# Mutating a nanobody against a bacterial thioredoxin domain-containing protein

The surface this nanobody covered on its target, a bacterial thioredoxin domain-containing protein, was mostly helical. It combined a hydrophobic patch of phenylalanine, valine and isoleucine with nearby charged side chains, and it extended into the C-terminal tail. All structures and outcomes here were predicted by a model, and none was measured.

Target sequence: MKAPLFELPYLDRDELFKLEDVIGEKVVILTFWVSWCPDCSRDMPKKEQFYKTMRHDNIEMLTINVPGRERDEGEAEKFQDQFLTQPTLKDRGTEVYDLFECESVPTTVVIDLEGNIVGKFGDQDDFVEVIKIVGDYFPAR

Starting nanobody: QVQLQESGGGLVQAGGSLRLSCAASGSIAGVWLTTWYRQAPGKQREWVATMLFTGLILYASSVEGRFTLSRDNAKNTVYLQMNSLKPEDTAVYYCNLYLLGEDYWGQGTQVTVSS

Computed backbone of the complex, before any changes:
């Protein structure tokens, strides 16, 4: 199943991220989240720990804030400032969230080197399964 | 190709401790993930703890602060130190290694915690 392509600005700057630019070069891990979600807050520390220890030359790991599901302005930026070192993108309402057919937050999507979605995970303790899939690409180099 | 054997299970009173061992038949250096799971009768297998290849260790919230995962590459052995055991910890405990895209499972060791 091919991942839909998208372009989104970063939450904290006027630069655009284009998924097309990394497909074929890196495995991509996307985490969709909102600032008020307790499961997002519980889930994100594990991902941040991994992000800080992983090798970045084979993996593109980013989060996507979903403004169409936020409740209060400015809260996504506060969440980023307090908890995230991962690059964070800003969705257009729920546009990319809906393209990836997300049903909840957090949702984690893994995209392989061929641009296929190889995993889509919810708000449970799925992070080990995410890392297993990524591991098929990481040990190769 | 890697064979795993768990040991160290048994019957223990609540509040007690056990140390589980998982001996591998070959080198565990370079193992991507080292994981302990547990399964109580009639329940789904539950994740307990994982050590990533980077040395980062993650614990399920139900065991954090009580259980400690460690690994001795020279002995090709993985450990789970379980302290402050509760009746809820009663289960068969399984060692799993994820290596070269494959899961390797042990046969399990029974842990029974009496009140």
């Amino acid at each position: 199943m091919k991942a839909p392509l998208f372009e989104l600005p970063y939450l904290d700057r006027d630069e655009l991220f284009k998924l097309e630019d990394v497909i074929g070069e890196k495995v991509v891990i996307l985490t969709f989240w909102v600032s008020w979600c307790p499961d997002c807050s519980r889930d994100m520390p594990k991902k941040e720990q991994f992000y800080k220890t992983m090798r970045h030359d084979n993996i593109e790991m980013l989060t996507i804030n979903v403004p169409g599901r936020e409740r209060d302005e400015g809260e996504a930026e506060k969440f980023q400032d307090q908890f995230l070192t991962q690059p964070t993108l800003k969705d257009r309402g729920t546009e990319v969230y809906d393209l990836f057919e997300c049903e909840s937050v957090p949702t984690t999507v893994v995209i392989d080197l061929e641009g296929n979605i190889v995993g889509k995970f919810g708000d449970q303790d799925d992070f080990v399964e995410v890392i297993k899939i990524v591991g098929d690409y990481f040990p190769a180099r | 190709q890697v064979q795993l054997q768990e040991s160290g299970g048994g019957l223990v009173q609540a509040g007690g401790s056990l140390r589980l061992s998982c001996a591998a038949s070959g080198s565990i250096a370079g193992v991507w993930l080292t994981t302990w799971y547990r399964q109580a009768p009639g329940k789904q297998r539950e994740w307990v703890a994982t050590m990533l290849f980077t040395g980062l260790i993650l614990y399920a919230s139900s065991v954090e602060g009580r259980f400690t995962l460690s690994r001795d590459n020279a002995k090709n052995t993985v450990y789970l130190q379980m302290n402050s055991l509760k009746p809820e910890d009663t289960a068969v405990y399984y060692c799993n290694l994820y290596l070269l895209g494959e899961d390797y499972w042990g046969q399990g060791t029974q842990v029974t915690v009496s009140s």

Each mutant was built on the best design so far and compared with it.

## Leucine in place of Phe53, isoleucine in place of Leu56, arginine in place of Asp103

In CDR2, Phe53 rested on target Phe138 and Leu56 on target Gln49, while Asp103 in CDR3 formed a salt bridge with target Lys132. Predicted affinity was lower for the triple mutant. Its pose was uncertain, and although arginine could plausibly repel the lysine, no single mutation could be blamed.

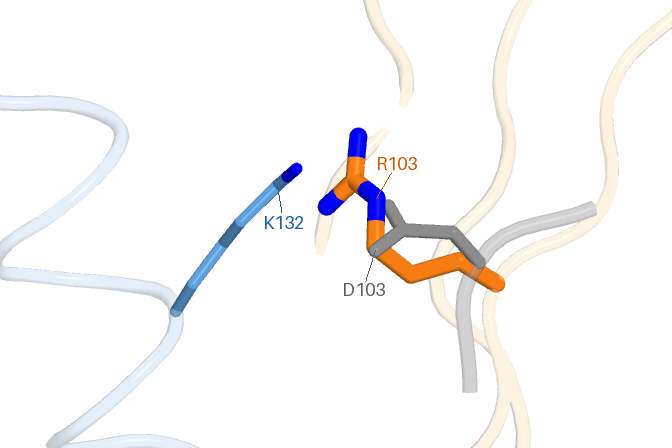
Arginine (orange) in place of Asp103 (gray), overlaid on the earlier design's pose beside target Lys132 (blue). The close-ups each come from a single predicted structure, whose polar contacts are dashed; the description keeps to bonds found in a majority of the models.

## Aspartate in place of Leu58

Leu58 in CDR2 lay against target Lys46 and Phe127. Aspartate was predicted to impair binding. The mutant could not be placed reliably, but losing a nonpolar partner for the phenylalanine probably outweighed any attraction to the lysine.

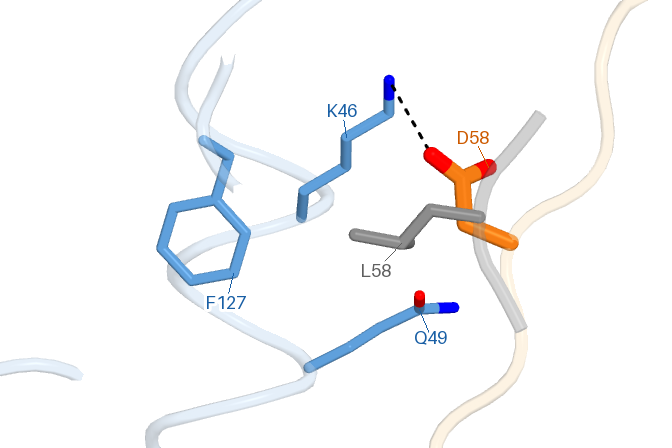
Aspartate in place of Leu58, with target Lys46, Gln49 and Phe127.

## Isoleucine in place of Leu58

The same leucine, beside target Lys46 and Phe127, was next exchanged for its isomer. Predicted affinity was about the same, and leucine stayed. No dependable pose emerged, though the contrast with aspartate suggested that hydrophobic character mattered more here than exact shape.

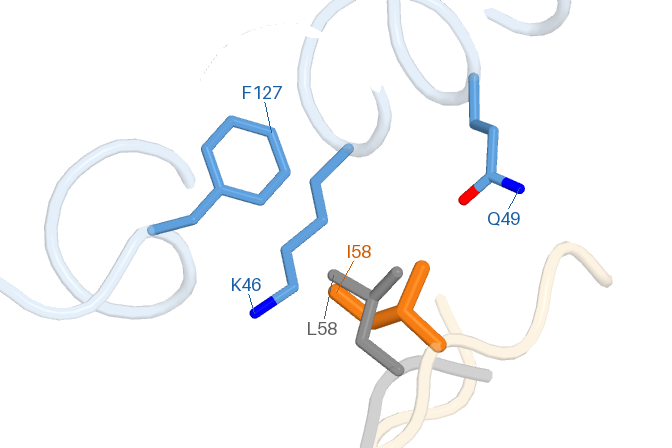
Isoleucine in place of Leu58, with target Lys46, Gln49 and Phe127.

## Proline in place of Leu33

Leu33 in CDR1 touched target Ile131 and Lys132. With proline, predicted affinity fell, and the binding geometry was unclear. Proline has less reach than leucine and restricts the backbone, so it may have cost packing or distorted the loop.

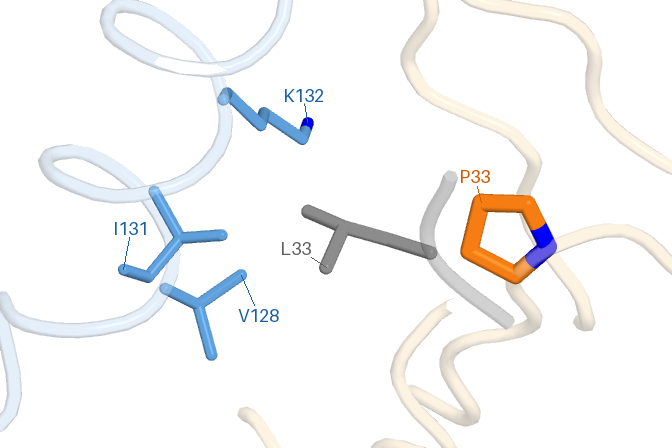
Proline in place of Leu33, overlaid on the earlier pose with target Val128, Ile131 and Lys132.

## Leucine in place of Thr54

Thr54 in CDR2 only grazed target Thr53. The mutation was predicted to impair binding. Without a trustworthy pose, the contacts offered no explanation, although a larger nonpolar side chain may have fitted poorly at this edge.

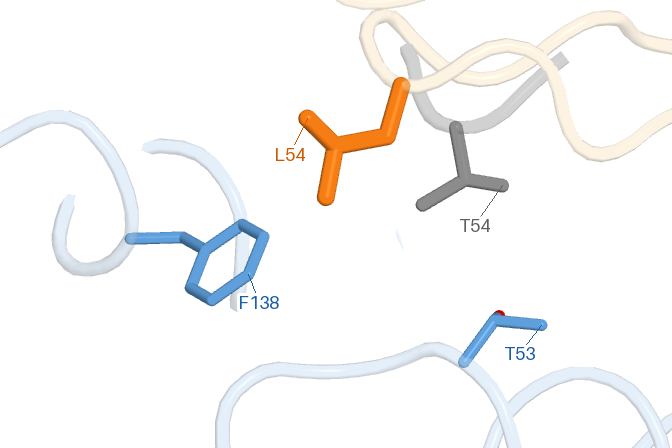
Leucine in place of Thr54, with target Thr53 and Phe138.

## Tyrosine in place of Trp32, aspartate in place of Leu33, arginine in place of Tyr98

Trp32 in CDR1 covered target Ile131, Gly135 and Phe138 and hydrogen-bonded to the Ile131 backbone. Its neighbour Leu33 met target Ile131 and Lys132. In CDR3, Tyr98 leaned on that lysine and hydrogen-bonded to its backbone and to target Asp136.

Together the mutations lowered predicted affinity, and the new contacts were uncertain. Shrinking one ring and putting charges at two packing positions probably disrupted the central interface, but their separate effects were unknown.

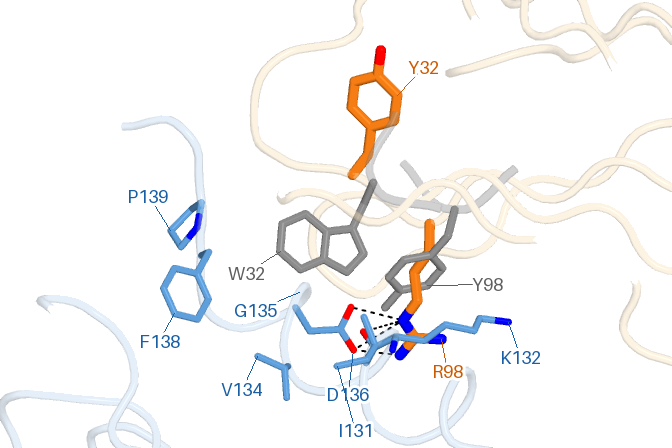
Arginine in place of Tyr98 and tyrosine in place of Trp32, with target residues including Ile131, Lys132, Asp136 and Phe138.

## Threonine in place of Trp32, aspartate in place of Leu33, histidine in place of Gly101

Binder Trp32 and Leu33 both sat on target Ile131, whereas Gly101 in CDR3 hardly reached target Asp136. This combination was predicted to impair binding. No reliable complex was modelled; removing two large hydrophobic side chains was a likely cause, though histidine may also have contributed.

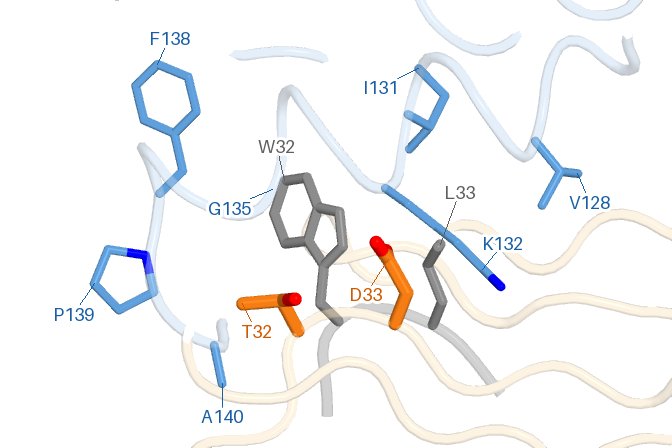
Threonine in place of Trp32 and aspartate in place of Leu33, with target residues including Ile131, Lys132, Gly135 and Phe138.

## Asparagine in place of Gly101

Here binder Gly101, with its marginal contact to target Asp136, was changed alone. Predicted affinity was higher, making this the best design so far. Asparagine settled against Asp136, and binder Trp32 gained a contact with target Val134. The added side chain probably filled space that glycine had left open.

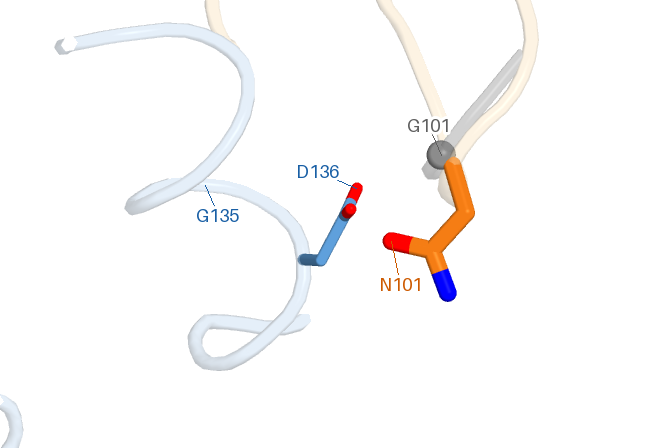
Asparagine in place of Gly101, with target Gly135 and Asp136.

## Leucine in place of Thr50, isoleucine in place of Leu52, methionine in place of Leu100

In CDR2, Thr50 touched target Val128, and Leu52 lay against target Phe50 and Ile131. Leu100 in CDR3 just brushed target Ala140. Predicted affinity was far higher, and all three mutations were carried forward with Asn101.

The new Leu50 reached target Ile131, Ile52 kept both of the old leucine's partners, and Met100 made no lasting target contact. Binder Tyr98 also gained packing against target Asp136. Fuller hydrophobic coverage of Ile131 was an attractive explanation, but none of these mutations was tested alone.

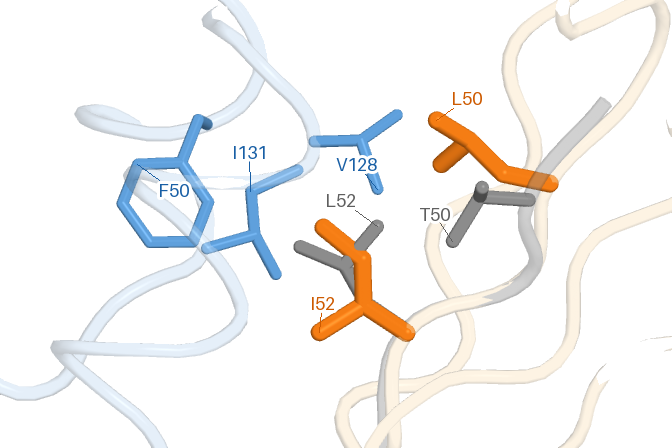
Isoleucine in place of Leu52 and leucine in place of Thr50, with target Phe50, Val128 and Ile131.

## Isoleucine in place of Leu50

The recently introduced Leu50 rested on target Ile131. Its isomer was predicted to impair binding. Isoleucine contacted target Phe127 instead, suggesting that branching nearer the backbone directed it away from Ile131. Unlike at binder position 58, shape appeared to matter here.

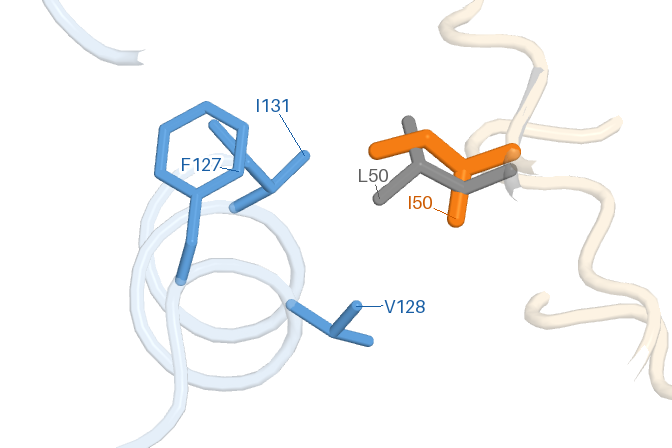
Isoleucine in place of Leu50, with target Phe127, Val128 and Ile131.

## Lysine in place of Tyr98

Binder Tyr98 now spanned target Lys132 and Asp136, hydrogen-bonding to the latter. Lysine gave lower predicted affinity. It still touched Lys132 but lost Asp136, despite their opposite charges.

Binder Trp32 also lost its hydrogen bond and its contacts with target Val134 and Phe138. Gains elsewhere, including a hydrogen bond from binder Tyr37 to target Lys132, apparently did not compensate. The Tyr98 ring may have helped seat the surrounding interface.

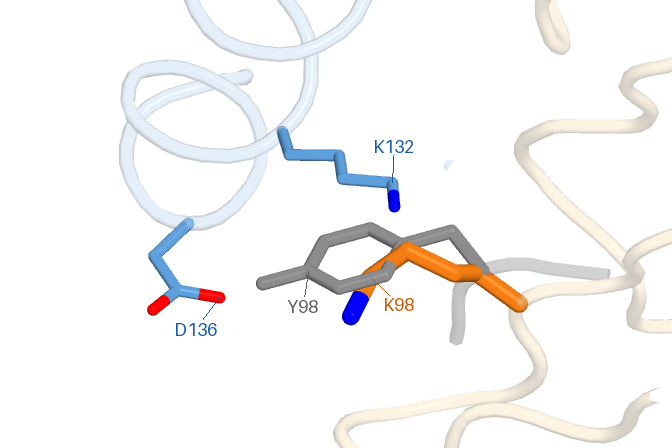
Lysine in place of Tyr98, with target Lys132 and Asp136.

## Glutamate in place of Leu99

Leu99 in CDR3 had no consistent partner on the target. Glutamate was predicted to improve binding and was kept. It formed a salt bridge with target Arg141, while the backbones of binder Gly30 and Asn101 gained hydrogen bonds to target Arg141 and Asp136, respectively. The charge pair probably secured the target's tail without sacrificing existing packing.

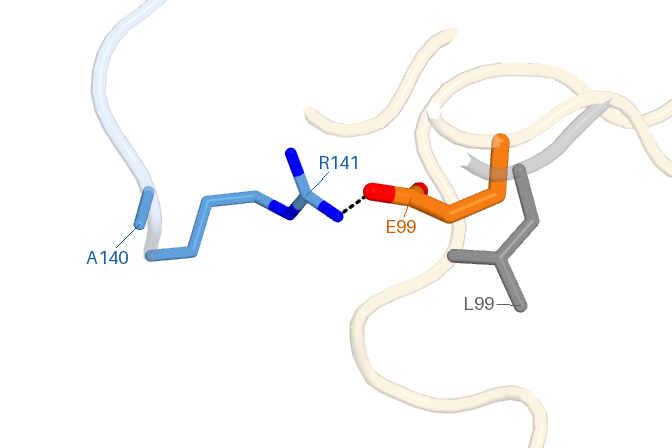
Glutamate in place of Leu99, with target Ala140 and Arg141.

## Methionine in place of Leu33, leucine in place of Ile52, proline in place of Tyr98

Binder Leu33 contacted target Ile131 and Lys132, Ile52 met target Phe50 and Ile131, and Tyr98 engaged target Lys132 and Asp136. Predicted affinity dropped when all three were replaced.

Met33 added target Val128, but Leu52 lost target Ile131 and Pro98 lost target Asp136. The links from binder Gly30, Phe53 and Glu99 to target Arg141 also vanished. Proline may have reshaped CDR3, though its effect was not isolated.

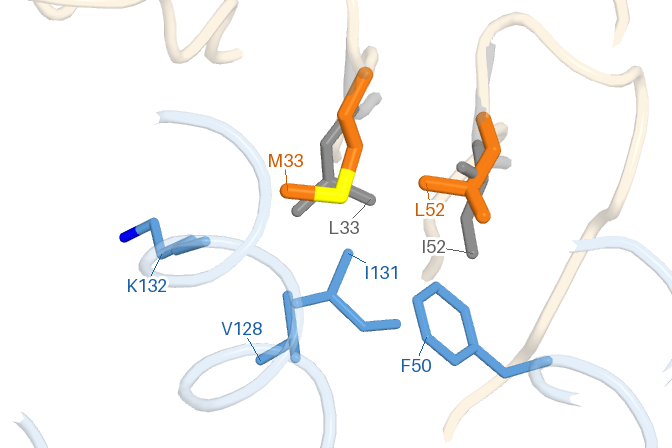
Methionine in place of Leu33 and leucine in place of Ile52, with target Phe50, Val128, Ile131 and Lys132.

## Glutamate in place of Leu33

Binder Leu33 still lay against target Ile131 and Lys132. For the glutamate mutant, predicted affinity was far lower. Both contacts persisted and a few others shifted, so the contacts alone did not explain the size of the loss. A likely reason was the cost of stripping water from a carboxylate beside isoleucine, with no salt bridge to the lysine in return.

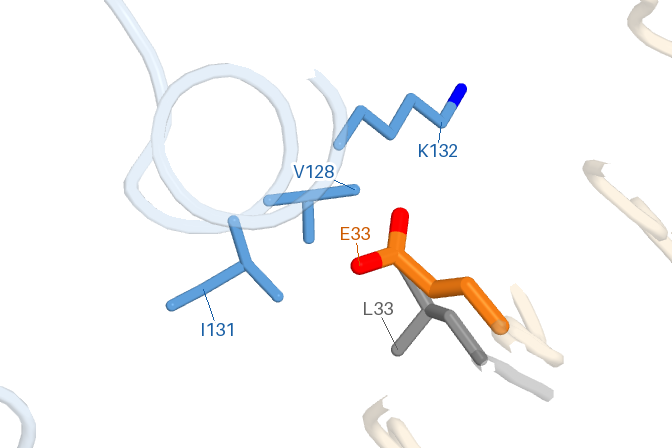
Glutamate in place of Leu33, with target Val128, Ile131 and Lys132.

## Asparagine in place of Thr54

By now, binder Thr54 sat against target Thr53. Asparagine left predicted affinity essentially unchanged, so threonine remained. The new side chain only skimmed target Thr53 and Met54, and binder Gly30 lost its hydrogen bond to target Arg141. This position seemed to accept a small polar residue more readily than leucine, although leucine was tried in an earlier design.

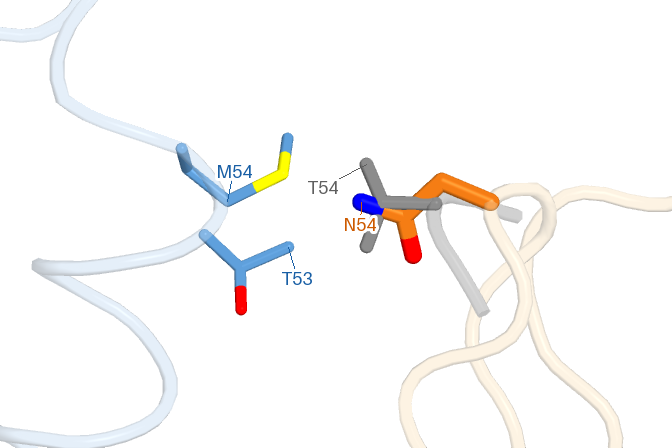
Asparagine in place of Thr54, with target Thr53 and Met54.

## The resulting design and the target's preferences

The best design overall carried leucine in place of Thr50, isoleucine in place of Leu52, glutamate in place of Leu99, methionine in place of Leu100 and asparagine in place of Gly101. Its predicted affinity was far higher than the starting nanobody's, and its interface was modelled with confidence.

Final sequence: QVQLQESGGGLVQAGGSLRLSCAASGSIAGVWLTTWYRQAPGKQREWVALMIFTGLILYASSVEGRFTLSRDNAKNTVYLQMNSLKPEDTAVYYCNLYEMNEDYWGQGTQVTVSS

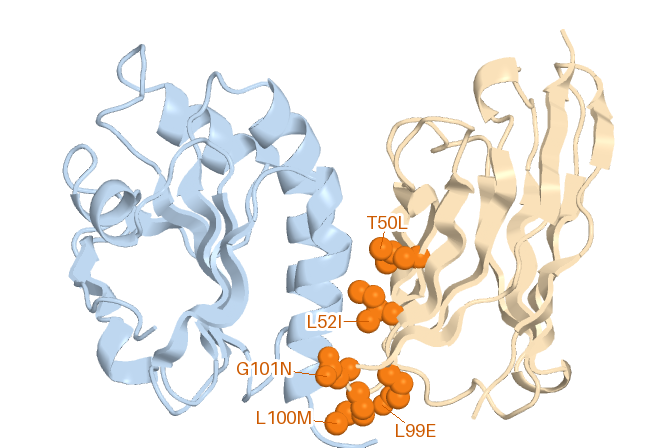
The whole final complex, with the target pale blue, the binder pale orange and the changed side chains as orange spheres.

The predictions favored a hydrophobic cluster around target Ile131, built from binder Trp32, Leu33, Leu50 and Ile52, with leucine or isoleucine at binder position 58 nearby. They also favored matching the target's charged residues from CDR3: Tyr98 and Asn101 for target Asp136, Glu99 for target Arg141, and probably Asp103 for target Lys132. Binder position 54 suited a small polar side chain, while Met100 had no demonstrated role.

The predictions argued against acids at binder positions 33 and 58, even with a target lysine close by. They likewise disfavored proline at 33, isoleucine at 50, leucine at 54 and giving up the tyrosine at 98.